Changing a nanobody against alanine-glyoxylate transaminase

The target is a bacterial alanine-glyoxylate transaminase, possibly just one domain of it: MDQNGEHLFTGLRELRERHRLIGDVRGSGLMIGCELVTDIGTRQPATQQTAQLIQLCRERGVLIGKGGVDGSVLRIKPPYCITRDDADQILQAIDESLTGLEAVV

The starting nanobody, numbered sequentially along its chain: QVQLVESGGGLVQAGGSLRLSCAASGYTVSDYNHGWYRQAPGKERELVAGINAVSGSTYYADSVKGRFTISRDNAKNTVYLQMNSLKPEDTAVYYCAAVPYYNPSESYWGQGTQVTVSS

Predicted complex (target, then binder):
Amino acid sequence: MDQNGEHLFTGLRELRERHRLIGDVRGSGLMIGCELVTDIGTRQPATQQTAQLIQLCRERGVLIGKGGVDGSVLRIKPPYCITRDDADQILQAIDESLTGLEAVV
Amino acid sequence: QVQLVESGGGLVQAGGSLRLSCAASGYTVSDYNHGWYRQAPGKERELVAGINAVSGSTYYADSVKGRFTISRDNAKNTVYLQMNSLKPEDTAVYYCAAVPYYNPSESYWGQGTQVTVSS
Repeated sequence: MDQNGEHLFTGLRELRERHRLIGDVRGSGLMIGCELVTDIGTRQPATQQTAQLIQLCRERGVLIGKGGVDGSVLRIKPPYCITRDDADQILQAIDESLTGLEAVV
Repeated sequence: QVQLVESGGGLVQAGGSLRLSCAASGYTVSDYNHGWYRQAPGKERELVAGINAVSGSTYYADSVKGRFTISRDNAKNTVYLQMNSLKPEDTAVYYCAAVPYYNPSESYWGQGTQVTVSS
């Protein structure tokens, strides 16, 4: 994972510290999984919120995949030549979109 | 008990500005995620702007981005929506909402304040 891909991964883990919808961030190499939960304690899958987040990110020019048994895992596959600006755009889109979703119950 | 009271609405001409206030009591604003919503007659309620409890990061709907600014003043325990370059399409009842960061199963709403933008 190059420095810009590592920056993206680290940034996603930092977003977890301030967004209750992020239950887990895991990955290696060029594939990052970000699991969304509606409740941190019970870890109830955030299936609806995942779909909404993908839509909001698309509106911001960022395409993110979906996975997991319940459809609650974001699958982020950054290109091999990701720039620092690309990584920051992805992080900003996710941060802004989660802020919007977390203002709603 | 949690209470949210909106104020600052009114009648304004297109191109004008208003600042909405959401005075909070019964909780500390920095412990809650907040949103401003609006509902025009015959339309669904829509999220206009949001602010994250922990980081202060913001969200804006595309229709208001660049014109509206959400902010908060922790000393006054108040959340604001600064609305600039108002358009007739912004006419709606505006609601402040709060969601506890640690117990998000429940949201709290104010009574709403009417904003009317005339041409």

Nothing here was measured experimentally; all structures and effects on binding are computational predictions.

The first round tried S57I in the binder's CDR2, where Ser57 hydrogen-bonded to the target's Asp95. The variant was predicted to lose much of its affinity. It had no reliable bound structure, so there were no new contacts to inspect. Isoleucine cannot donate a side-chain hydrogen bond, and putting a branched, greasy group beside a carboxylate probably added to the cost.

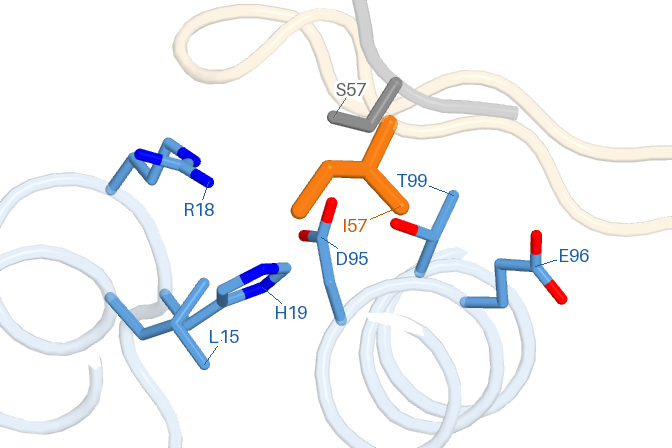
S57I laid onto the earlier design's pose near target Arg18, Asp95 and Thr99, with the old side chain gray, the new one orange and target residues blue. The close-ups each come from a single predicted structure, whose polar contacts are dashed; the discussion ignores those that don't recur across predictions.

Round 2 tried I51V, also in CDR2, where Ile51 only grazed the target's Thr99. The predicted effect on affinity was strongly detrimental, and no dependable complex emerged. Such a faint contact does not explain that. This position usually faces into a nanobody's core, so losing even one carbon may have loosened the support under the loop.

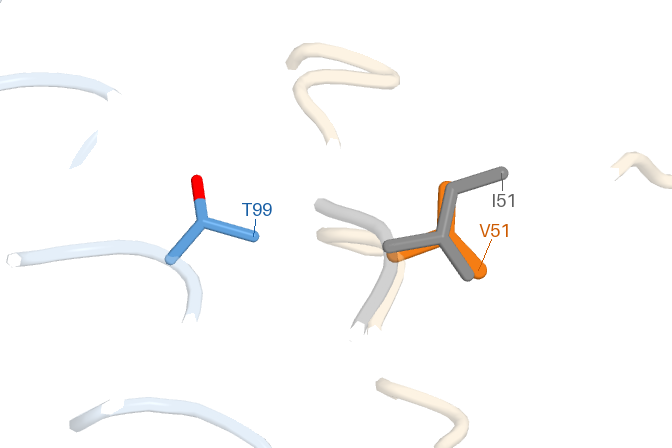
I51V with target Thr99.

Next came P104I in CDR3, whose Pro104 rested against the target's Arg20. The modelled interaction suffered badly, leaving the binder's placement uncertain. Proline both offers a compact packing surface and restricts the backbone. Isoleucine is hydrophobic too, but it probably could not hold the same loop shape against the arginine.

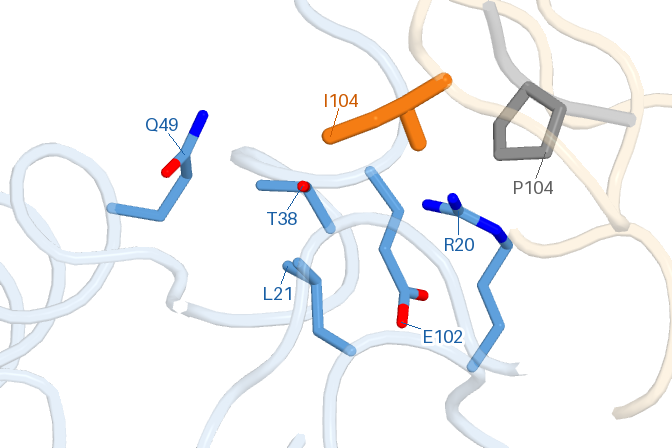
P104I with target Arg20, Leu21 and Glu102.

Round 4 made G35L at the end of CDR1, where Gly35 lay just within reach of the target's Ala103. With this change, the complex was expected to form far less readily, and no convincing arrangement was found. The absence of a side chain likely left room for the end of the target's helix, room that a leucine would take up.

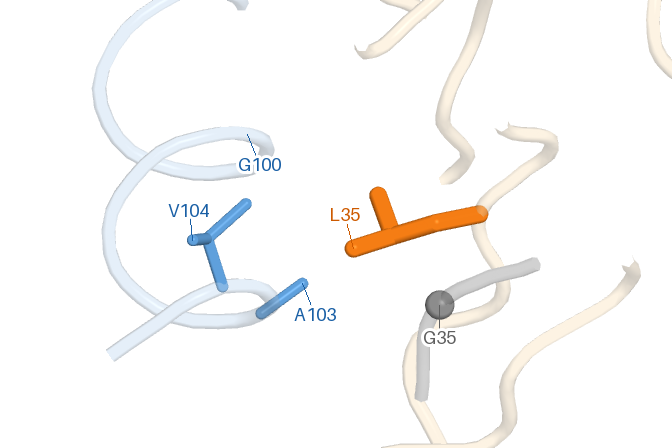
G35L with target Gly100, Ala103 and Val104.

Round 5 tried Y101N in CDR3, where Tyr101 packed against the target's Arg18 and Arg20. The variant was predicted to keep roughly the baseline's affinity and was not carried forward. Asparagine only skimmed the two arginines, while the binder's Val99 gained packing on the target's Ala103. That gain may have offset the loss of the ring's contacts.

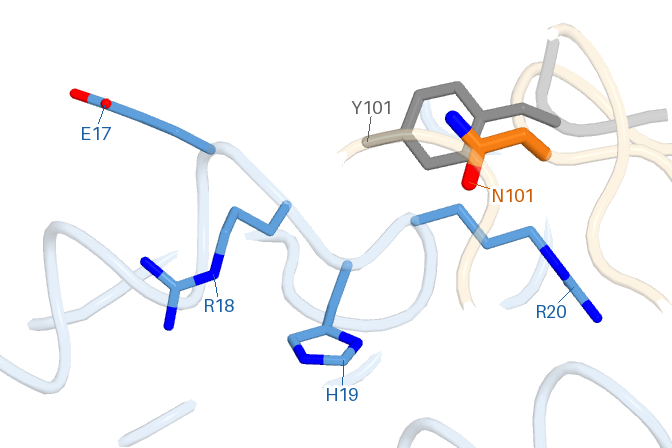
Y101N with target Glu17, Arg18, His19 and Arg20.

G50Q followed, at the start of CDR2, where Gly50 lightly touched the target's Thr99 and Ala103. The computed effect on affinity was severely detrimental, with no trustworthy binding geometry. As at binder position 35, the target's helix seems to have passed too close to allow a long side chain.

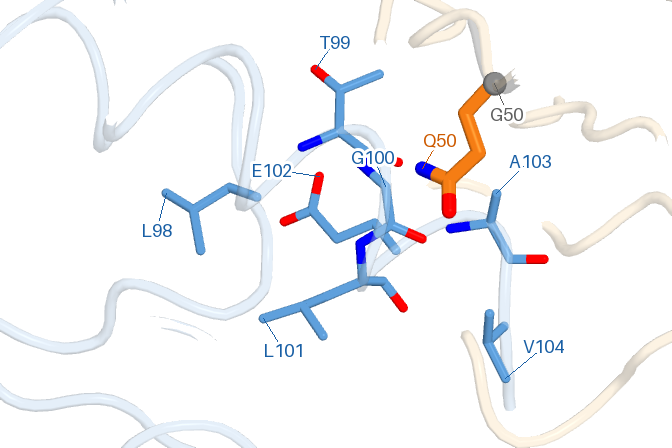
G50Q overlaid on the earlier design's pose, with target Thr99, Gly100 and Ala103.

Round 7 made V54R in CDR2, where Val54 packed on the target's Arg18. The predicted interaction was essentially unaffected, and the baseline stayed. The new arginine made only marginal contact with Arg18. A long, flexible side chain can turn toward solvent, which may be how it avoided a penalty for bringing two positive charges together.

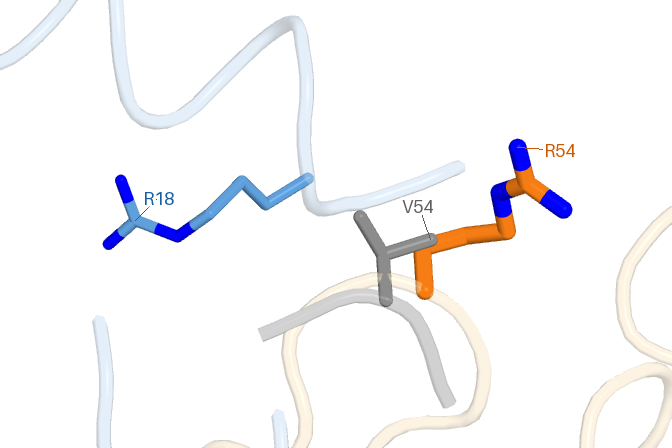
V54R with target Arg18.

Round 8 tried V99L in CDR3. The binder's Val99 brushed the target's last four residues, Glu102 through Val105. With leucine there, the complex was predicted to form much less readily, and its structure could not be assigned with confidence. Both residues are hydrophobic, so shape was the likelier problem: leucine reaches farther and may have crowded the target's tail.

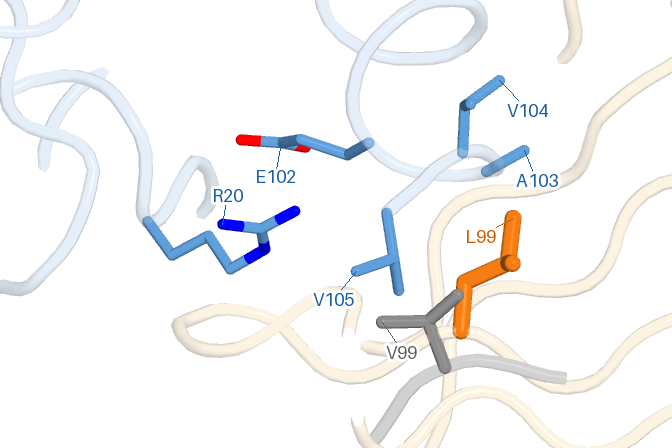
V99L placed on the earlier design's pose, with target Glu102, Ala103, Val104 and Val105.

Round 9 returned to the binder's Ile51, with its faint contact to the target's Thr99, and tried I51R. The variant was predicted to lose affinity, plainly though less than I51V had, and again gave no reliable complex. Both results fit a structural role for isoleucine, though the contacts do not explain why a charged replacement cost less than valine.

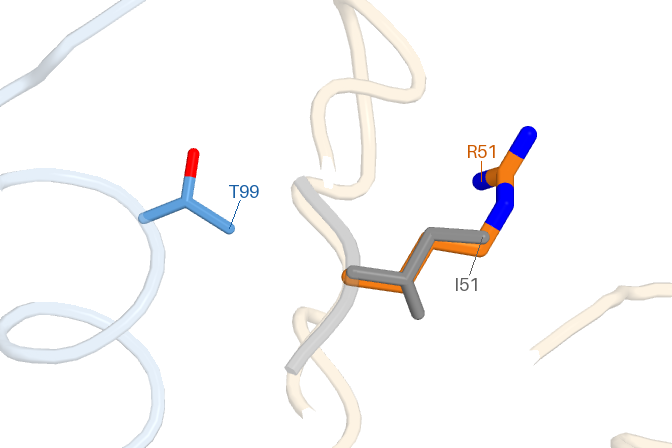
I51R with target Thr99.

Round 10 made Y102R in CDR3, where Tyr102 had no consistent contact with the target. The predicted effect on affinity was beneficial, and this became the baseline. The binder's Arg102 formed a backbone hydrogen bond to the target's Arg20. The binder's Val99 gained packing on the target's Val104, and its Ser107 traded packing on the target's Val105 for a hydrogen bond to that residue's backbone. Meanwhile, the binder's Asn52 lost its hydrogen bond to the target's Glu102. Since the new bond at Arg102 involved backbone, the benefit may have come from CDR3 settling differently more than from the added charge.

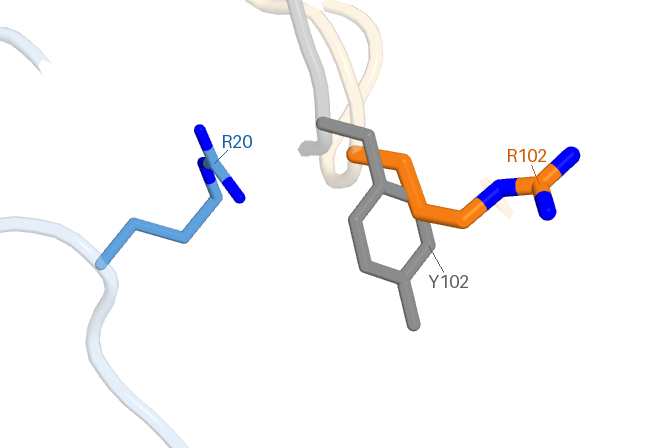
Y102R with target Arg20.

On that baseline, round 11 tried G56D in CDR2, where Gly56 made no lasting contact with the target. The modelled interaction was about the same, so glycine stayed. Aspartate found no steady partner either, as might be expected of a side chain facing solvent.

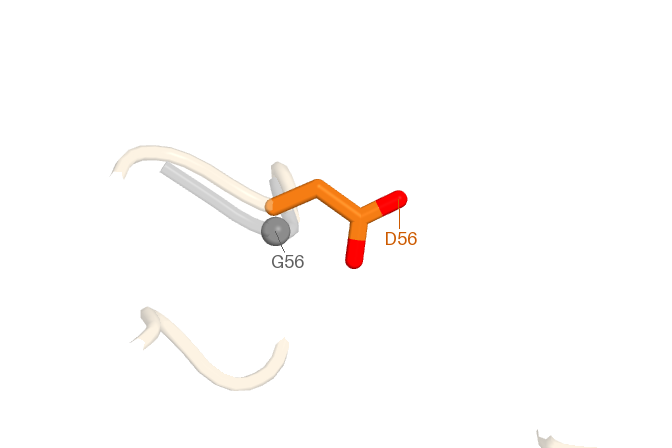
G56D, with no target residue close enough to draw.

Round 12 made Y59I in CDR2. The binder's Tyr59 packed against the target's Arg60, Glu96, Thr99 and Gly100. After this change, the complex was expected to form far less readily, and no credible bound structure remained. A flat ring can lie over the opening that a glycine leaves on a helix and still reach the neighboring side chains. The shorter, branched isoleucine probably could not cover that patch.

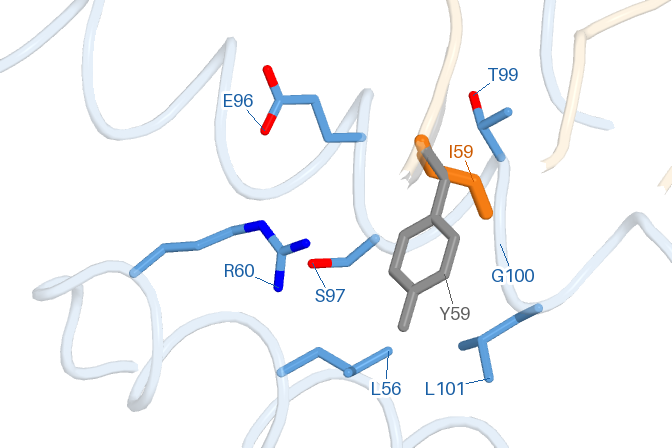
Y59I laid onto the earlier design's pose, with target Arg60, Glu96, Thr99 and Gly100.

Round 13 tried S107K in CDR3, where Ser107 now hydrogen-bonded to the backbone of the target's Val105. The variant was predicted to lose a great deal of affinity and could not be placed reliably on the target. Serine makes its bonds at short range, and a long, charged lysine was likely a poor fit so close to the hydrophobic tail.

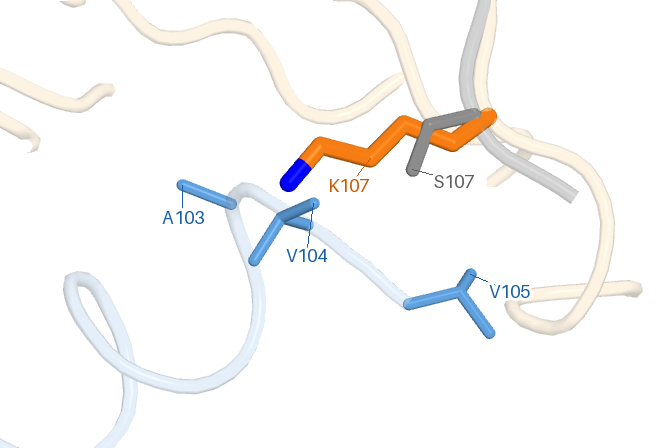
S107K overlaid on the earlier design's pose, with target Ala103, Val104 and Val105.

S55D came next, in CDR2, where Ser55 sat against the target's Arg18. The expected effect on affinity was heavily detrimental, with no well-defined complex. Aspartate beside arginine suggests a salt bridge, but that requires suitable geometry. Here the carboxylate may have been stripped of water without pairing properly, or it may have disturbed the CDR2 turn.

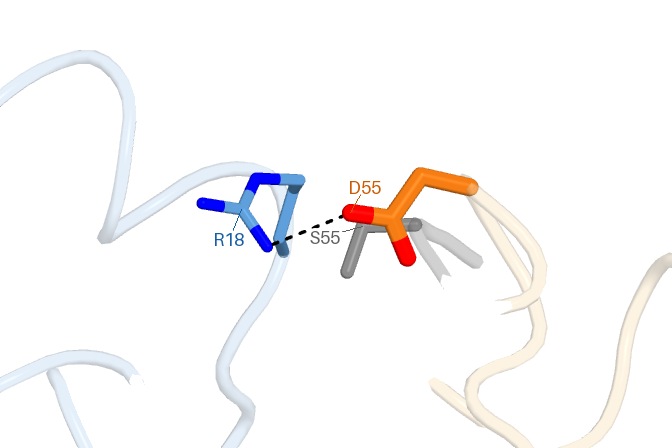
S55D with target Arg18.

Round 15 made P100G in CDR3, where Pro100 had no steady target contact. The predicted interaction benefited, and the change joined Y102R in the baseline. Glycine made no steady contact either, but the grip on the target's tail shifted. The binder's Tyr37 gave up packing on Val104 and gained a hydrogen bond to the backbone of Val105. Its Val99 moved from the target's Val104 to Ala103, and its Ser107 went back from hydrogen bonding to packing on Val105. Removing proline's backbone restriction probably let these residues settle more comfortably around the tail.

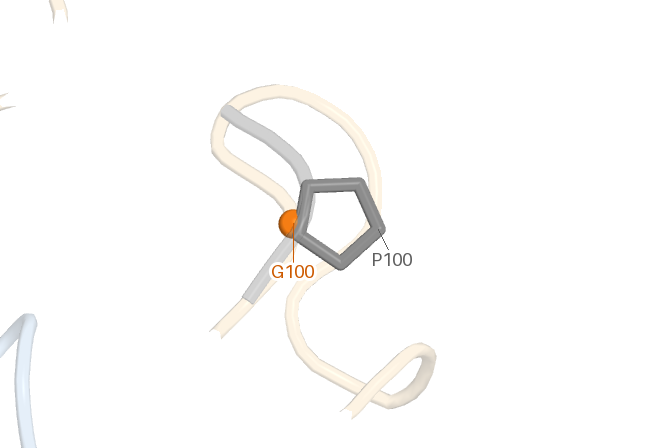
P100G, with no target residue near enough to show.

Round 16 tried Y101F. By this point the binder's Tyr101 packed on the target's Arg18 and hydrogen-bonded to its backbone. With phenylalanine, the complex was predicted to form more readily, and the change was kept. Phe101 retained the packing without the hydrogen bond, while the binder's Tyr59 lost its contact with the target's Glu96. The contacts alone do not explain the gain, though the hydroxyl may have cost more to remove from water than its bond repaid. Since asparagine had been tolerated on the starting design, the ring looks useful but not essential.

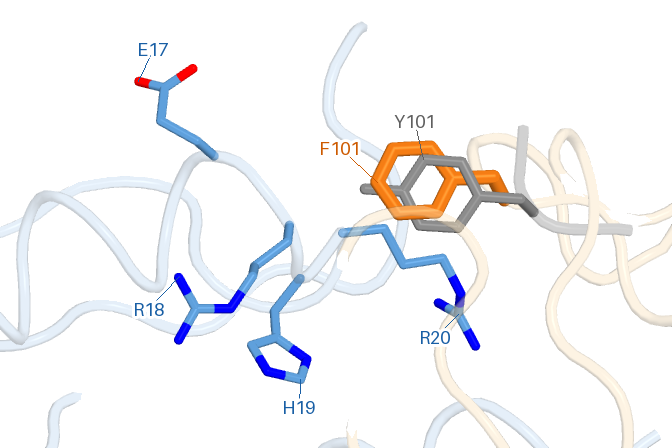
Y101F with target Glu17, Arg18, His19 and Arg20.

Round 17 made H34Y in CDR1, where His34 had only a glancing contact with the target's Ala103. The variant was predicted to lose affinity by a clear margin and was dropped. Tyrosine made the same glancing contact, so the interface offers no explanation. The larger ring may have fit less well within the nanobody itself.

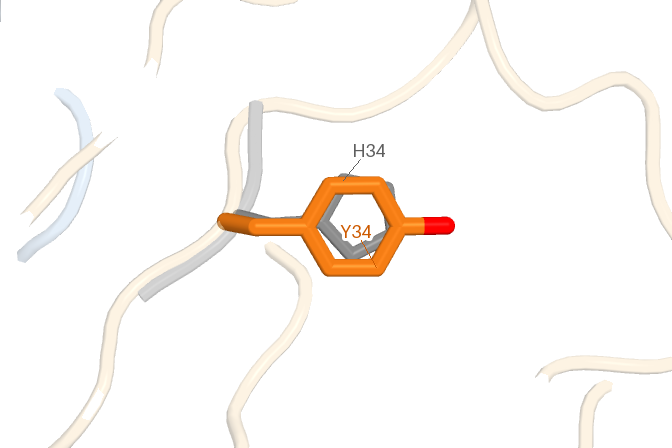
H34Y, with no target residue within drawing range.

Round 18 tried G56D again, now on a baseline carrying Y102R, P100G and Y101F, in which the binder's Gly56 still had no steady target contact. This time the predicted effect on affinity was beneficial, and the change was kept. Asp56 had no steady contact of its own, but the binder's Tyr59 regained its packing on the target's Glu96. Aspartate may have steadied the CDR2 turn. The same change had been neutral in round 11, so its value apparently depended on the rest of the sequence.

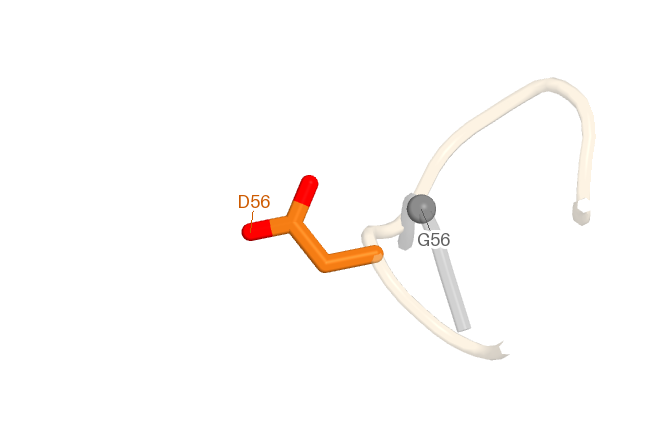
G56D on the later baseline, with no target residue close enough to draw.

The best design overall combined G56D, P100G, Y101F and Y102R. It was predicted to bind far better than the start, with a confidently modelled interface: QVQLVESGGGLVQAGGSLRLSCAASGYTVSDYNHGWYRQAPGKERELVAGINAVSDSTYYADSVKGRFTISRDNAKNTVYLQMNSLKPEDTAVYYCAAVGFRNPSESYWGQGTQVTVSS

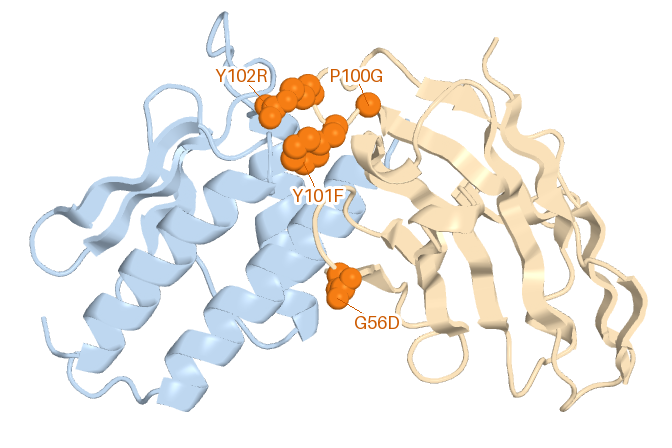
The whole final complex, with the target pale blue, the binder pale orange and the side chains that differ from the start as orange spheres.

For this target, the predictions favor a binder that fits closely around the last helix and tail while also holding Arg18 and Arg20. Along that helix, they favor an aromatic ring at binder position 59 over the target's Thr99 and Gly100, and a small hydrogen-bonding serine at 57, which reached both Asp95 and Arg18 of the target in the final model. Glycines at binder positions 35 and 50 appear to leave necessary room. The target's tail, Ala103 to Val105, was held by the binder's Tyr37, Leu47, Val99, Ser107 and Trp109, with the compact side chains preferred at 99 and 107. Near the target's arginines, the favored binder residues were phenylalanine at 101, proline at 104 and serine at 55, alongside Asn52 bonding to the backbone of Arg18.

The predictions also favor glycine at binder position 100, arginine at 102 and, with the CDR3 changes in place, aspartate at 56, all of which probably acted through loop shape. They argue against adding bulk near the target's helix and tail, replacing the binder's Ile51 or enlarging its His34, and assuming that an acid next to an arginine will help. The binder's Asp62 and Lys65 remained near like charges on the target, Glu59 and Arg60 respectively, and whether changing them would help was not tested.